Designing a minibinder against a Liberibacter DnaB-like N-terminal domain

Target, a DNA helicase DnaB-like N-terminal domain-containing protein from Liberibacter: MKKIEKDFFIEFEQEILGYMLFGGDLKQISIFLKEKHFIDPIHQEMFKAILLAHDRFGKINPLIVKRIMSSDVVDSFESKTNISLSTYLANLLANTSSISTHGVNSARRVIN

Starting binder: DEAAVDRILGRLSPERLVAIYRALGLEPPSPEALRPRNRLRNPAIRAVMGEVVAAQRQFDRVTFPRVARARYGPNA

In silico complex, binder last:
Amino acid sequence: MKKIEKDFFIEFEQEILGYMLFGGDLKQISIFLKEKHFIDPIHQEMFKAILLAHDRFGKINPLIVKRIMSSDVVDSFESKTNISLSTYLANLLANTSSISTHGVNSARRVIN
Amino acid sequence: DEAAVDRILGRLSPERLVAIYRALGLEPPSPEALRPRNRLRNPAIRAVMGEVVAAQRQFDRVTFPRVARARYGPNA
């Protein structure tokens, strides 16, 4: 995917991750959405961590997700952006739609 | 941005606001403080939401300049 098209999908990636962090329907999303569909490395790592948190602990919360995420990827993100992962997770939660159908529709747009 | 904070505090459930606080590693406000009318006027809650909103702009500017330009304009 070219850099210009990548920028257009970032909003959908953010919406999907916020939906998942708040406890969206992961089974419905995981049918068609995979780590490789996310362009940003921090989003790829976050998606993996959310699925693992759910699979391993039966729940998704920011503290568990933060513990799972690779420190190398997180350190690179924090150095590059000067934003803590905690603040970024909070931002994702604040900006996502509360409606489950919107989150699924955003996931379908990332694939297409 | 005060308008973005107003929008978030006017739209989000108390449960969502609690999740935001916990993501930050902060003790969530009382259920009473999180009632819609109370949270819109609470300086501490507004300050926290202001920092959360600011992170979006900072991320967009650094990582995805075209997204930042679309969201905040060419001089933002």
């Amino acid at each position: 995917m070219k850099k210009i098209e990548k920028d257009f999908f970032i909003e959908f990636e953010q919406e999907i991750l916020g939906y998942m962090l708040f406890g969206g329907d992961l089974k419905q999303i995981s049918i068609f959405l995979k780590e490789k569909h996310f362009i940003d490395p921090i989003h790829q790592e976050m998606f993996k961590a959310i699925l693992l948190a759910h699979d391993r602990f039966g729940k998704i919360n920011p503290l568990i997700v933060k513990r799972i995420m690779s420190s190398d990827v997180v350190d690179s993100f924090e150095s590059k952006t000067n934003i803590s992962l905690s603040t970024y997770l909070a931002n994702l939660l604040a900006n996502t739609s509360s409606i489950s159908t919107h989150g699924v529709n955003s996931a379908r747009r990332v694939i297409n | 941005d005060e308008a973005a904070v107003d929008r978030i505090l006017g739209r989000l459930s108390p449960e969502r606001l609690v999740a935001i606080y916990r993501a930050l590693g902060l003790e969530p406000p009382s259920p009473e403080a999180l009632r819609p009318r109370n949270r819109l006027r609470n300086p501490a809650i507004r300050a926290v939401m202001g920092e959360v909103v600011a992170a979006q702009r900072q991320f967009d500017r650094v990582t995805f300049p075209r997204v930042a330009r679309a969201r905040y304009g060419p001089n933002a």

None of these binders was made or tested, so all structures and binding effects are predictions.

1. Val52Leu/Phe64Lys was predicted to strengthen binding. Leu52, in binder helix 4, kept valine's packing on target Ala90 and Asn91 but lost its backbone hydrogen bond to Asn91. In the loop after that helix, Lys64 gave up phenylalanine's contact with target Ile10, stayed against Asp7 and formed a salt bridge with Glu11. Either the larger side chain at 52 or the new charge pairing may have helped. This candidate became the parent.

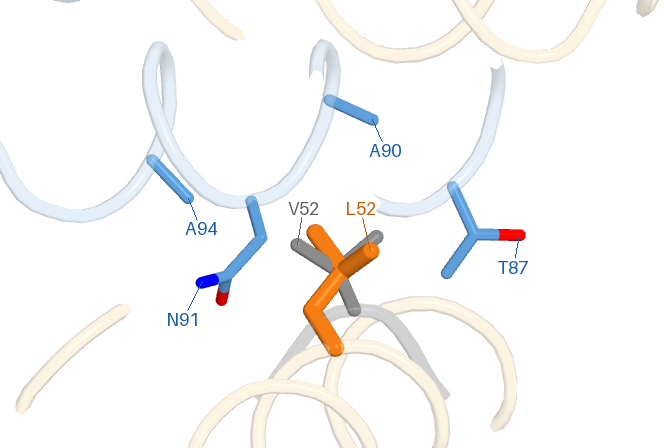
Val52Leu near target Thr87, Ala90, Asn91 and Ala94, with the old side chain gray, the new one orange and target residues blue. The close-ups each come from a single predicted structure, whose polar contacts are dashed; a bond that most other predictions lack is treated as absent in the text.

2. With Asp1Ser/Thr63Gln/Lys64Tyr, the modelled interface improved. Tyr64 traded the salt bridge for packing on target Asp7, Ile10 and Asp40, plus a hydrogen bond to Asp40. A ring with a hydroxyl plausibly suits this mix of nonpolar and acidic surface. Gln63 reached target Thr81, whereas threonine had only grazed Ile10 and Asp40; position 1 made no lasting contact. All three mutations were carried forward.

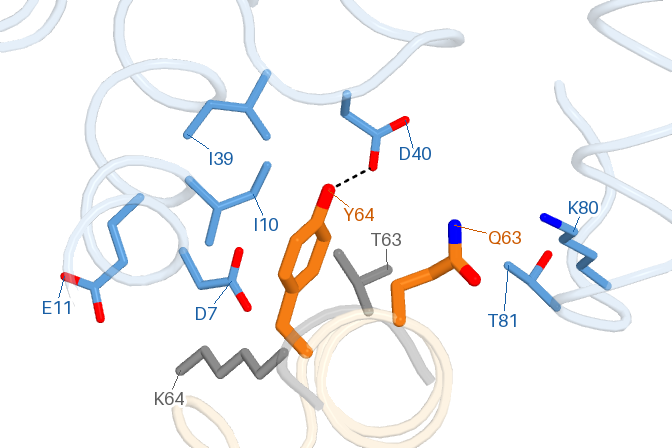
Lys64Tyr and Thr63Gln with target Asp7, Ile10, Asp40 and Thr81.

3. Predicted affinity fell with Met49Ile/Leu52Val/Tyr64Arg. Arg64 formed a salt bridge with target Glu11 but lost tyrosine's packing and its hydrogen bond to Asp40, probably a poor exchange. Val52 recovered the backbone hydrogen bond to target Asn91, while position 49 stayed out of the interface. The parent was retained.

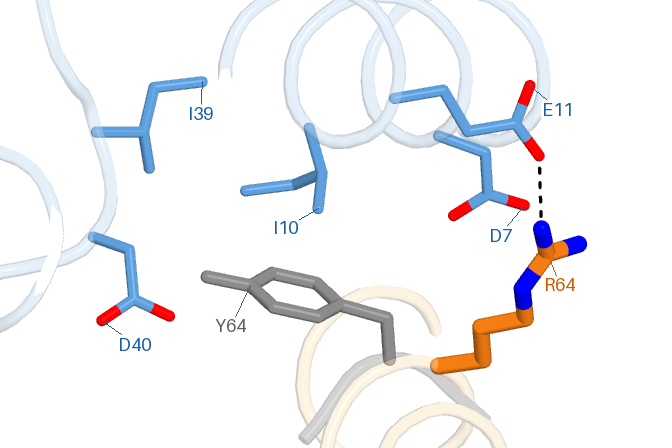
Tyr64Arg among target Asp7, Ile10, Glu11 and Asp40.

4. Ile8Lys/Ala55Ile/Phe59Trp left predicted affinity about the same. In binder helix 4, Trp59 kept phenylalanine's contacts with target Ile10, Phe77 and Tyr88 and added Gln14, Asp40, Ile42 and His43. Ile55 packed on target Ile83, Thr87 and Asn91, where alanine had made little contact, and Lys8 in helix 1 hydrogen-bonded to target Asn95. The contacts do not explain why this broader interface brought no gain, and the parent stayed.

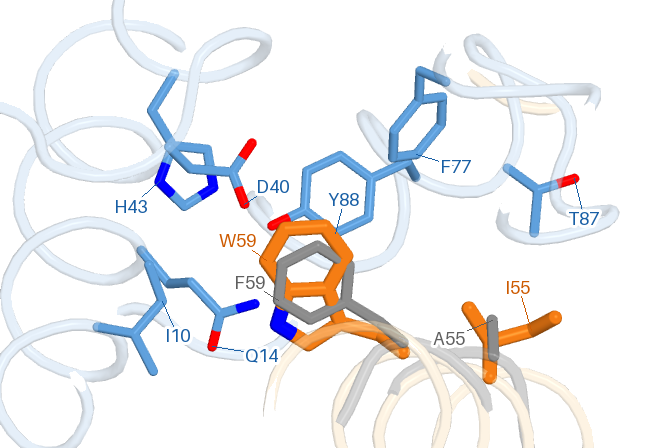
Phe59Trp and Ala55Ile with target Ile10, His43, Phe77, Thr87 and Tyr88.

5. Arg11Glu/Ile20Gly/Leu52Asp was computed to be strongly unfavorable and was discarded. No reliable binding arrangement emerged. In the parent, Ile20 of helix 2 covered target Leu93 and Ala94, and Leu52 lay on Ala90 and Asn91. Glycine removes a side chain and tends to destabilize helices, while aspartate is costly to bury, so either could have undone this packing. Binder Arg11 had only brushed the target.

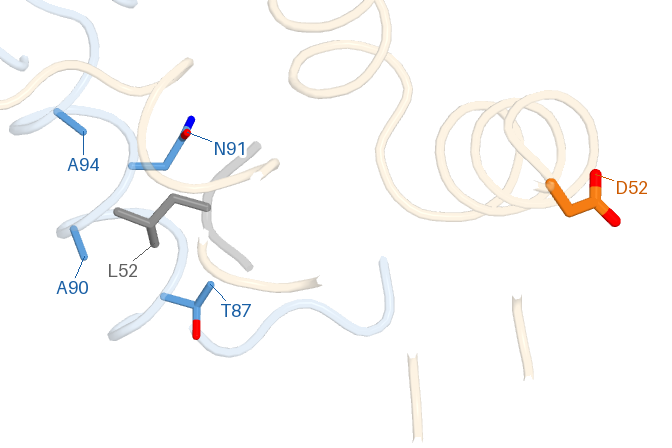
Leu52Asp laid onto the parent's pose, beside target Ala90 and Asn91.

6. For Arg16Gln/Gln63Arg, the modelled interface was about as good as before. Gln16, in binder helix 2, lost arginine's packing on target Thr96 but kept the Phe22 contact and the hydrogen bonds to the backbone of Leu93 and Thr96. This suggests that donating hydrogen bonds mattered more here than charge. Arg63 stayed on target Thr81 and added a salt bridge with Asp40. Neither mutation was kept.

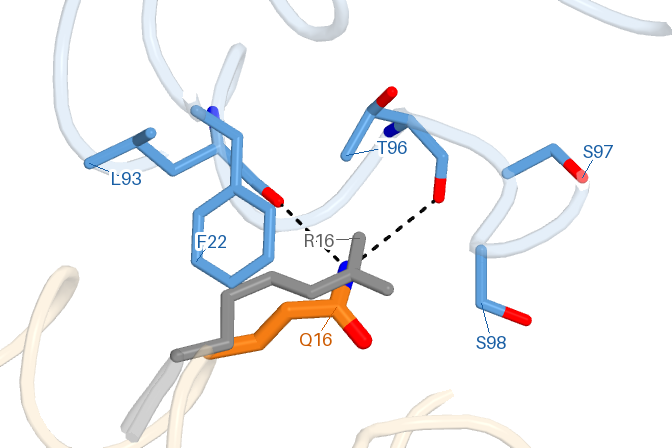
Arg16Gln beside target Phe22, Leu93 and Thr96.

7. Ala23Val/Phe59Tyr/Arg66Glu was computed to be roughly neutral. Val23, in binder helix 2, extended alanine's packing on target Pro62 and Ala90 to Leu63 and Leu89, and made a backbone hydrogen bond to Ser86. Tyr59 hydrogen-bonded to target Asp40 but left Ile10. Glu66, in helix 5, exchanged packing on target Ile4 for a salt bridge with Lys3, yet sat near the like charge of Asp7. Gains and losses may have cancelled, and the parent stood.

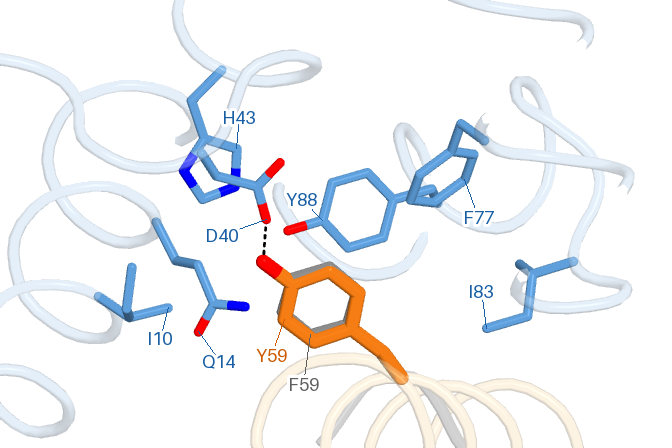
Phe59Tyr with target Ile10, Asp40, Phe77 and Tyr88.

8. Arg16Phe/Ile20Val/Ala23Phe was predicted to weaken binding sharply. Phe16 still touched target Phe22, but its ring could not supply the hydrogen bonds to the target backbone. The shorter Val20 only skimmed target Ala90 and Leu93, while Phe23 lay on Pro62, Leu89 and Ala90. The binder shifted and its Ala19 left target Phe22, perhaps because the bulky ring at 23 pushed helix 2 out of place. The candidate was dropped.

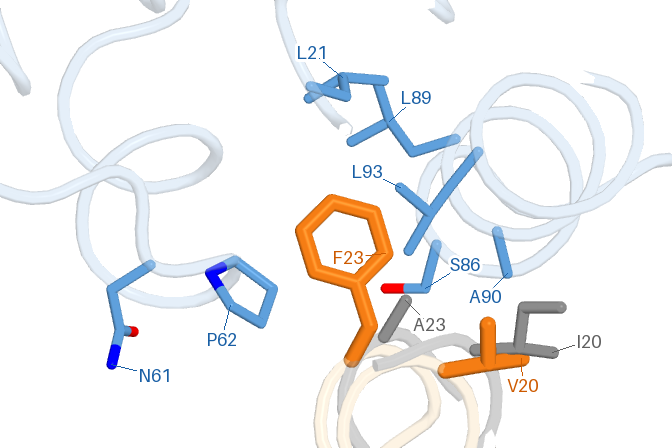
Ala23Phe and Ile20Val near target Pro62, Leu89, Ala90 and Leu93.

9. Predicted affinity fell steeply with Ile20Thr/Leu24His/Arg71Glu, which was also dropped. The binder could not be placed with confidence. Threonine and histidine brought polar groups to helix 2 where Ile20 had packed on target Leu93 and Ala94, and Leu24 on Thr87 and Ala90. In helix 5, Glu71 replaced the salt-bridge partner of target Glu11 with a like charge. Any of these could have contributed.

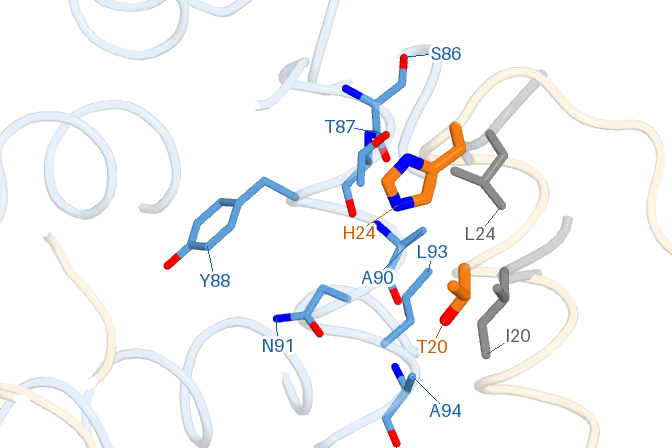
Leu24His and Ile20Thr laid onto the parent's pose, near target Thr87, Ala90, Leu93 and Ala94.

10. Under Gln56Leu/Val67Gln, the modelled interface deteriorated severely. No dependable pose was found, and the parent remained. Leucine could not replace the hydrogen bond from Gln56, in binder helix 4, to target Gln14. Glutamine put a polar group where Val67, in helix 5, had packed on target Asp7, Phe8 and Ile10. Both mutations seem to have mismatched the local polarity, in opposite directions.

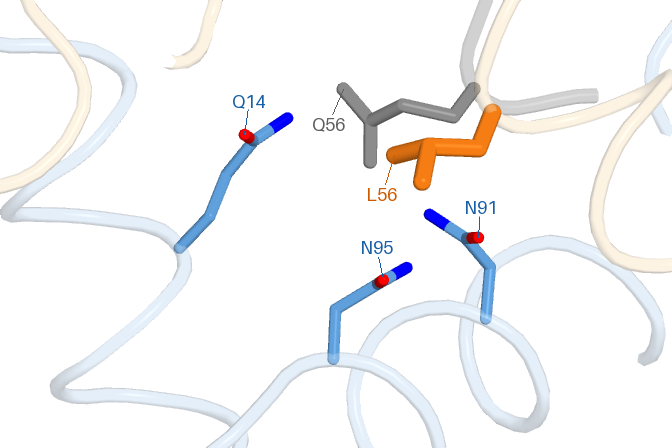
Gln56Leu laid onto the parent's pose, with target Gln14, Asn91 and Asn95.

11. Ile8Asp/Phe59Ile/Tyr64Trp made little difference to predicted affinity. The binder shifted: Ile59 left target Ile10 and Phe77 and packed on Ile83, Tyr88 and Asn91. Trp64 lost the hydrogen bond to target Asp40 but packed on Ile10, Asp40, Phe77 and Tyr88, apparently taking over much of the surface Phe59 had covered. Asp8 made no stable contact, and isoleucine there had made little. The parent was unchanged.

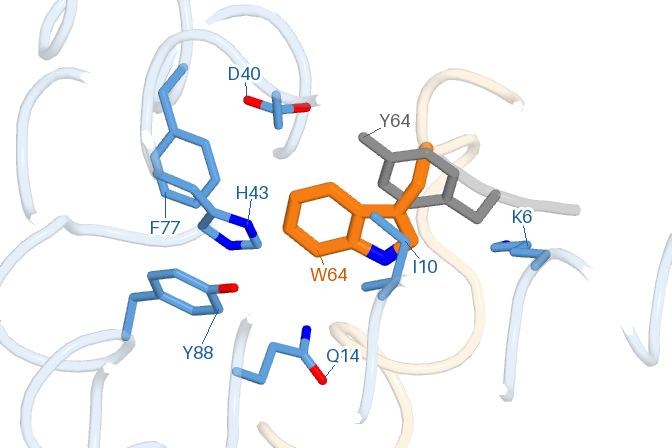
Tyr64Trp with target Ile10, Asp40, Phe77 and Tyr88.

12. Leu24Glu/Gln56Leu/Gln63Tyr was predicted to diminish binding greatly. The binder adopted a different pose, with Leu56 against target Phe9 and Phe12 where glutamine had hydrogen-bonded to Gln14. Glu24 and Tyr63 made no persistent contacts, forfeiting the packing on target Thr87 and Ala90 and on Thr81, respectively. A charge at 24 and the missing hydrogen bond at 56 were both plausible causes. The candidate was set aside.

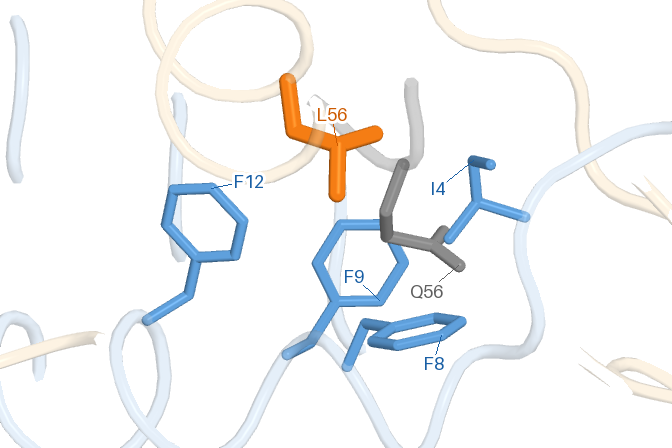
Gln56Leu with the old binder laid onto the new pose, near target Phe9 and Phe12.

13. Predicted affinity held roughly steady with Ala23Val/Ile45Val/Gln56Arg. Val23 again added contacts with target Leu63, Ser86 and Leu89, suggesting room for a small branched side chain. Arg56 preserved the hydrogen bond to target Gln14, added one to Asn91 and packed on both, consistent with a site that accepts polar residues. Position 45 remained off the interface. These mutations were not carried forward.

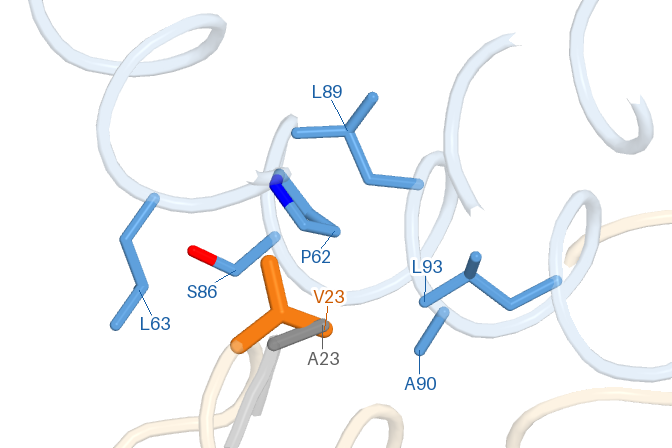
Ala23Val with target Pro62, Leu63, Ser86, Leu89 and Ala90.

14. Ala19Val/Arg39Gln/Asp60Leu was predicted to boost binding. In binder helix 2, alanine had touched only target Phe22, whereas Val19 also reached Pro62 and Leu93. Gln39, in helix 3, made no steady contact, and Leu60 only grazed target Ile10 and Glu11, as aspartate had Gln14. Fuller nonpolar packing at 19 was the likeliest explanation, although removing an acid near target Glu11 may also have helped. This candidate became the parent.

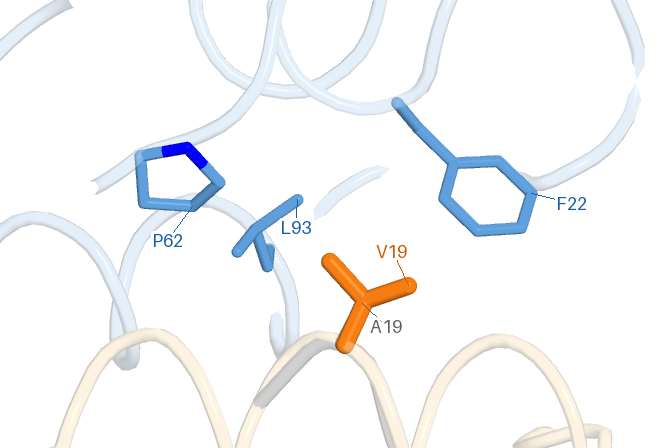
Ala19Val against target Phe22, Pro62 and Leu93.

15. The modelled interface deteriorated with Gln56Arg/Phe59Tyr/Val67Ile. Arg56 kept the hydrogen bond to target Gln14 but exchanged one to Asn91 for a salt bridge with Glu11. Tyr59 retained its packing and hydrogen-bonded to target Asp40, while binder Tyr64 lost its hold on that residue. Ile67 stayed on target Ile10 but moved from Asp7 and Phe8 to Ile39 and Asp40. Since Arg56 and Tyr59 had each appeared in neutral candidates, Ile67 or the combination may have been responsible. The parent was kept.

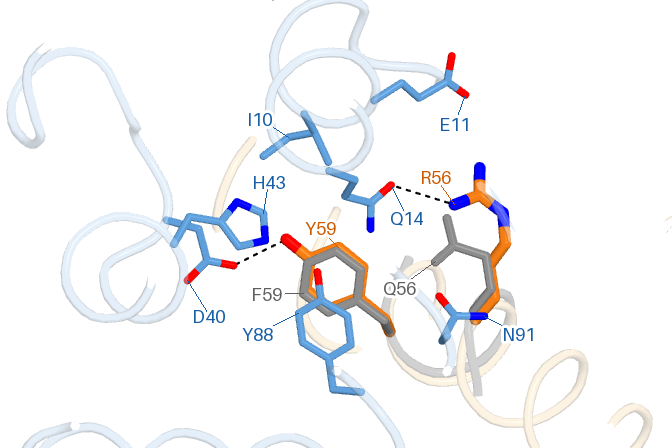
Phe59Tyr and Gln56Arg with target Glu11, Gln14, Asp40, Tyr88 and Asn91.

16. Ala23Lys/Gln58Gly was computed to be highly unfavorable. It gave no trustworthy pose and was not adopted. Lysine placed a long, charged side chain where alanine had nestled against target Pro62 and Ala90. Glycine removed Gln58's hydrogen bond to the backbone of target Thr81 and its packing on Ile83, and may have loosened binder helix 4. Either mutation could account for the loss.

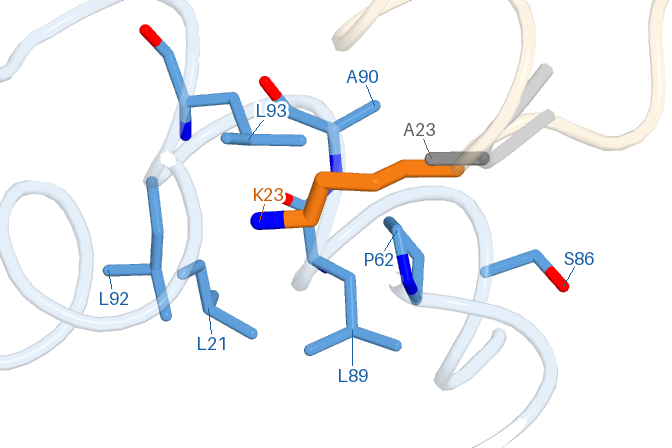
Ala23Lys laid onto the parent's pose, near target Pro62, Leu89 and Ala90.

Candidate 14 was the best overall, with a confidently modelled interface and predicted binding far better than that of the starting binder.

Final binder: SEAAVDRILGRLSPERLVVIYRALGLEPPSPEALRPRNQLRNPAIRAVMGELVAAQRQFLRVQYPRVARARYGPNA

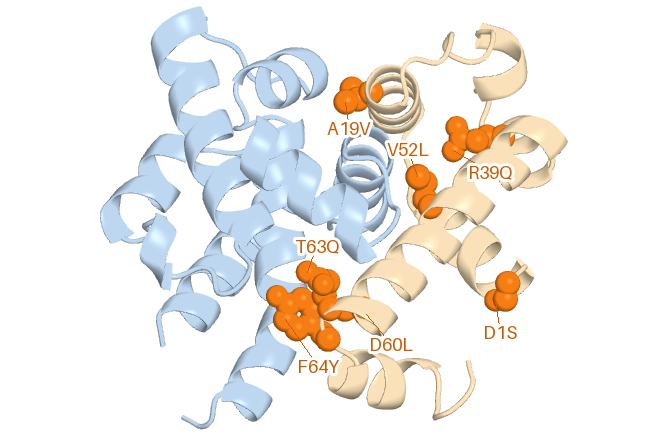
The whole final complex, with the target pale blue, the binder pale orange and side chains that differ from the start as orange spheres.

The predictions favored nonpolar binder residues Val19, Ile20, Leu24 and Leu52 over the target surface around Phe22, Pro62, Thr87, Ala90, Leu93 and Ala94, with a small alanine or valine at 23. They also favored hydrogen-bonding side chains at 16 for the target backbone at Leu93 and Thr96, at 56 for Gln14 and Asn91, and at 58 for the Thr81 backbone. Binder Phe59 and Tyr64 together covered target Ile10, Asp40, Phe77 and Tyr88, with some tolerance for other hydrophobic pairings, while binder Val67 packed on target Phe8 and Ile10, and binder Arg71 paired with target Glu11.

Because mutations came in groups, the warnings apply to patterns more than to single residues. The predictions disfavored candidates that shrank binder position 20, put bulk or charge at 23, placed polar groups at 20, 24, 52 or 67, reversed the charge at 71, or removed the hydrogen bonds at 16, 56 or 58. Extra contacts alone did not reliably raise predicted affinity.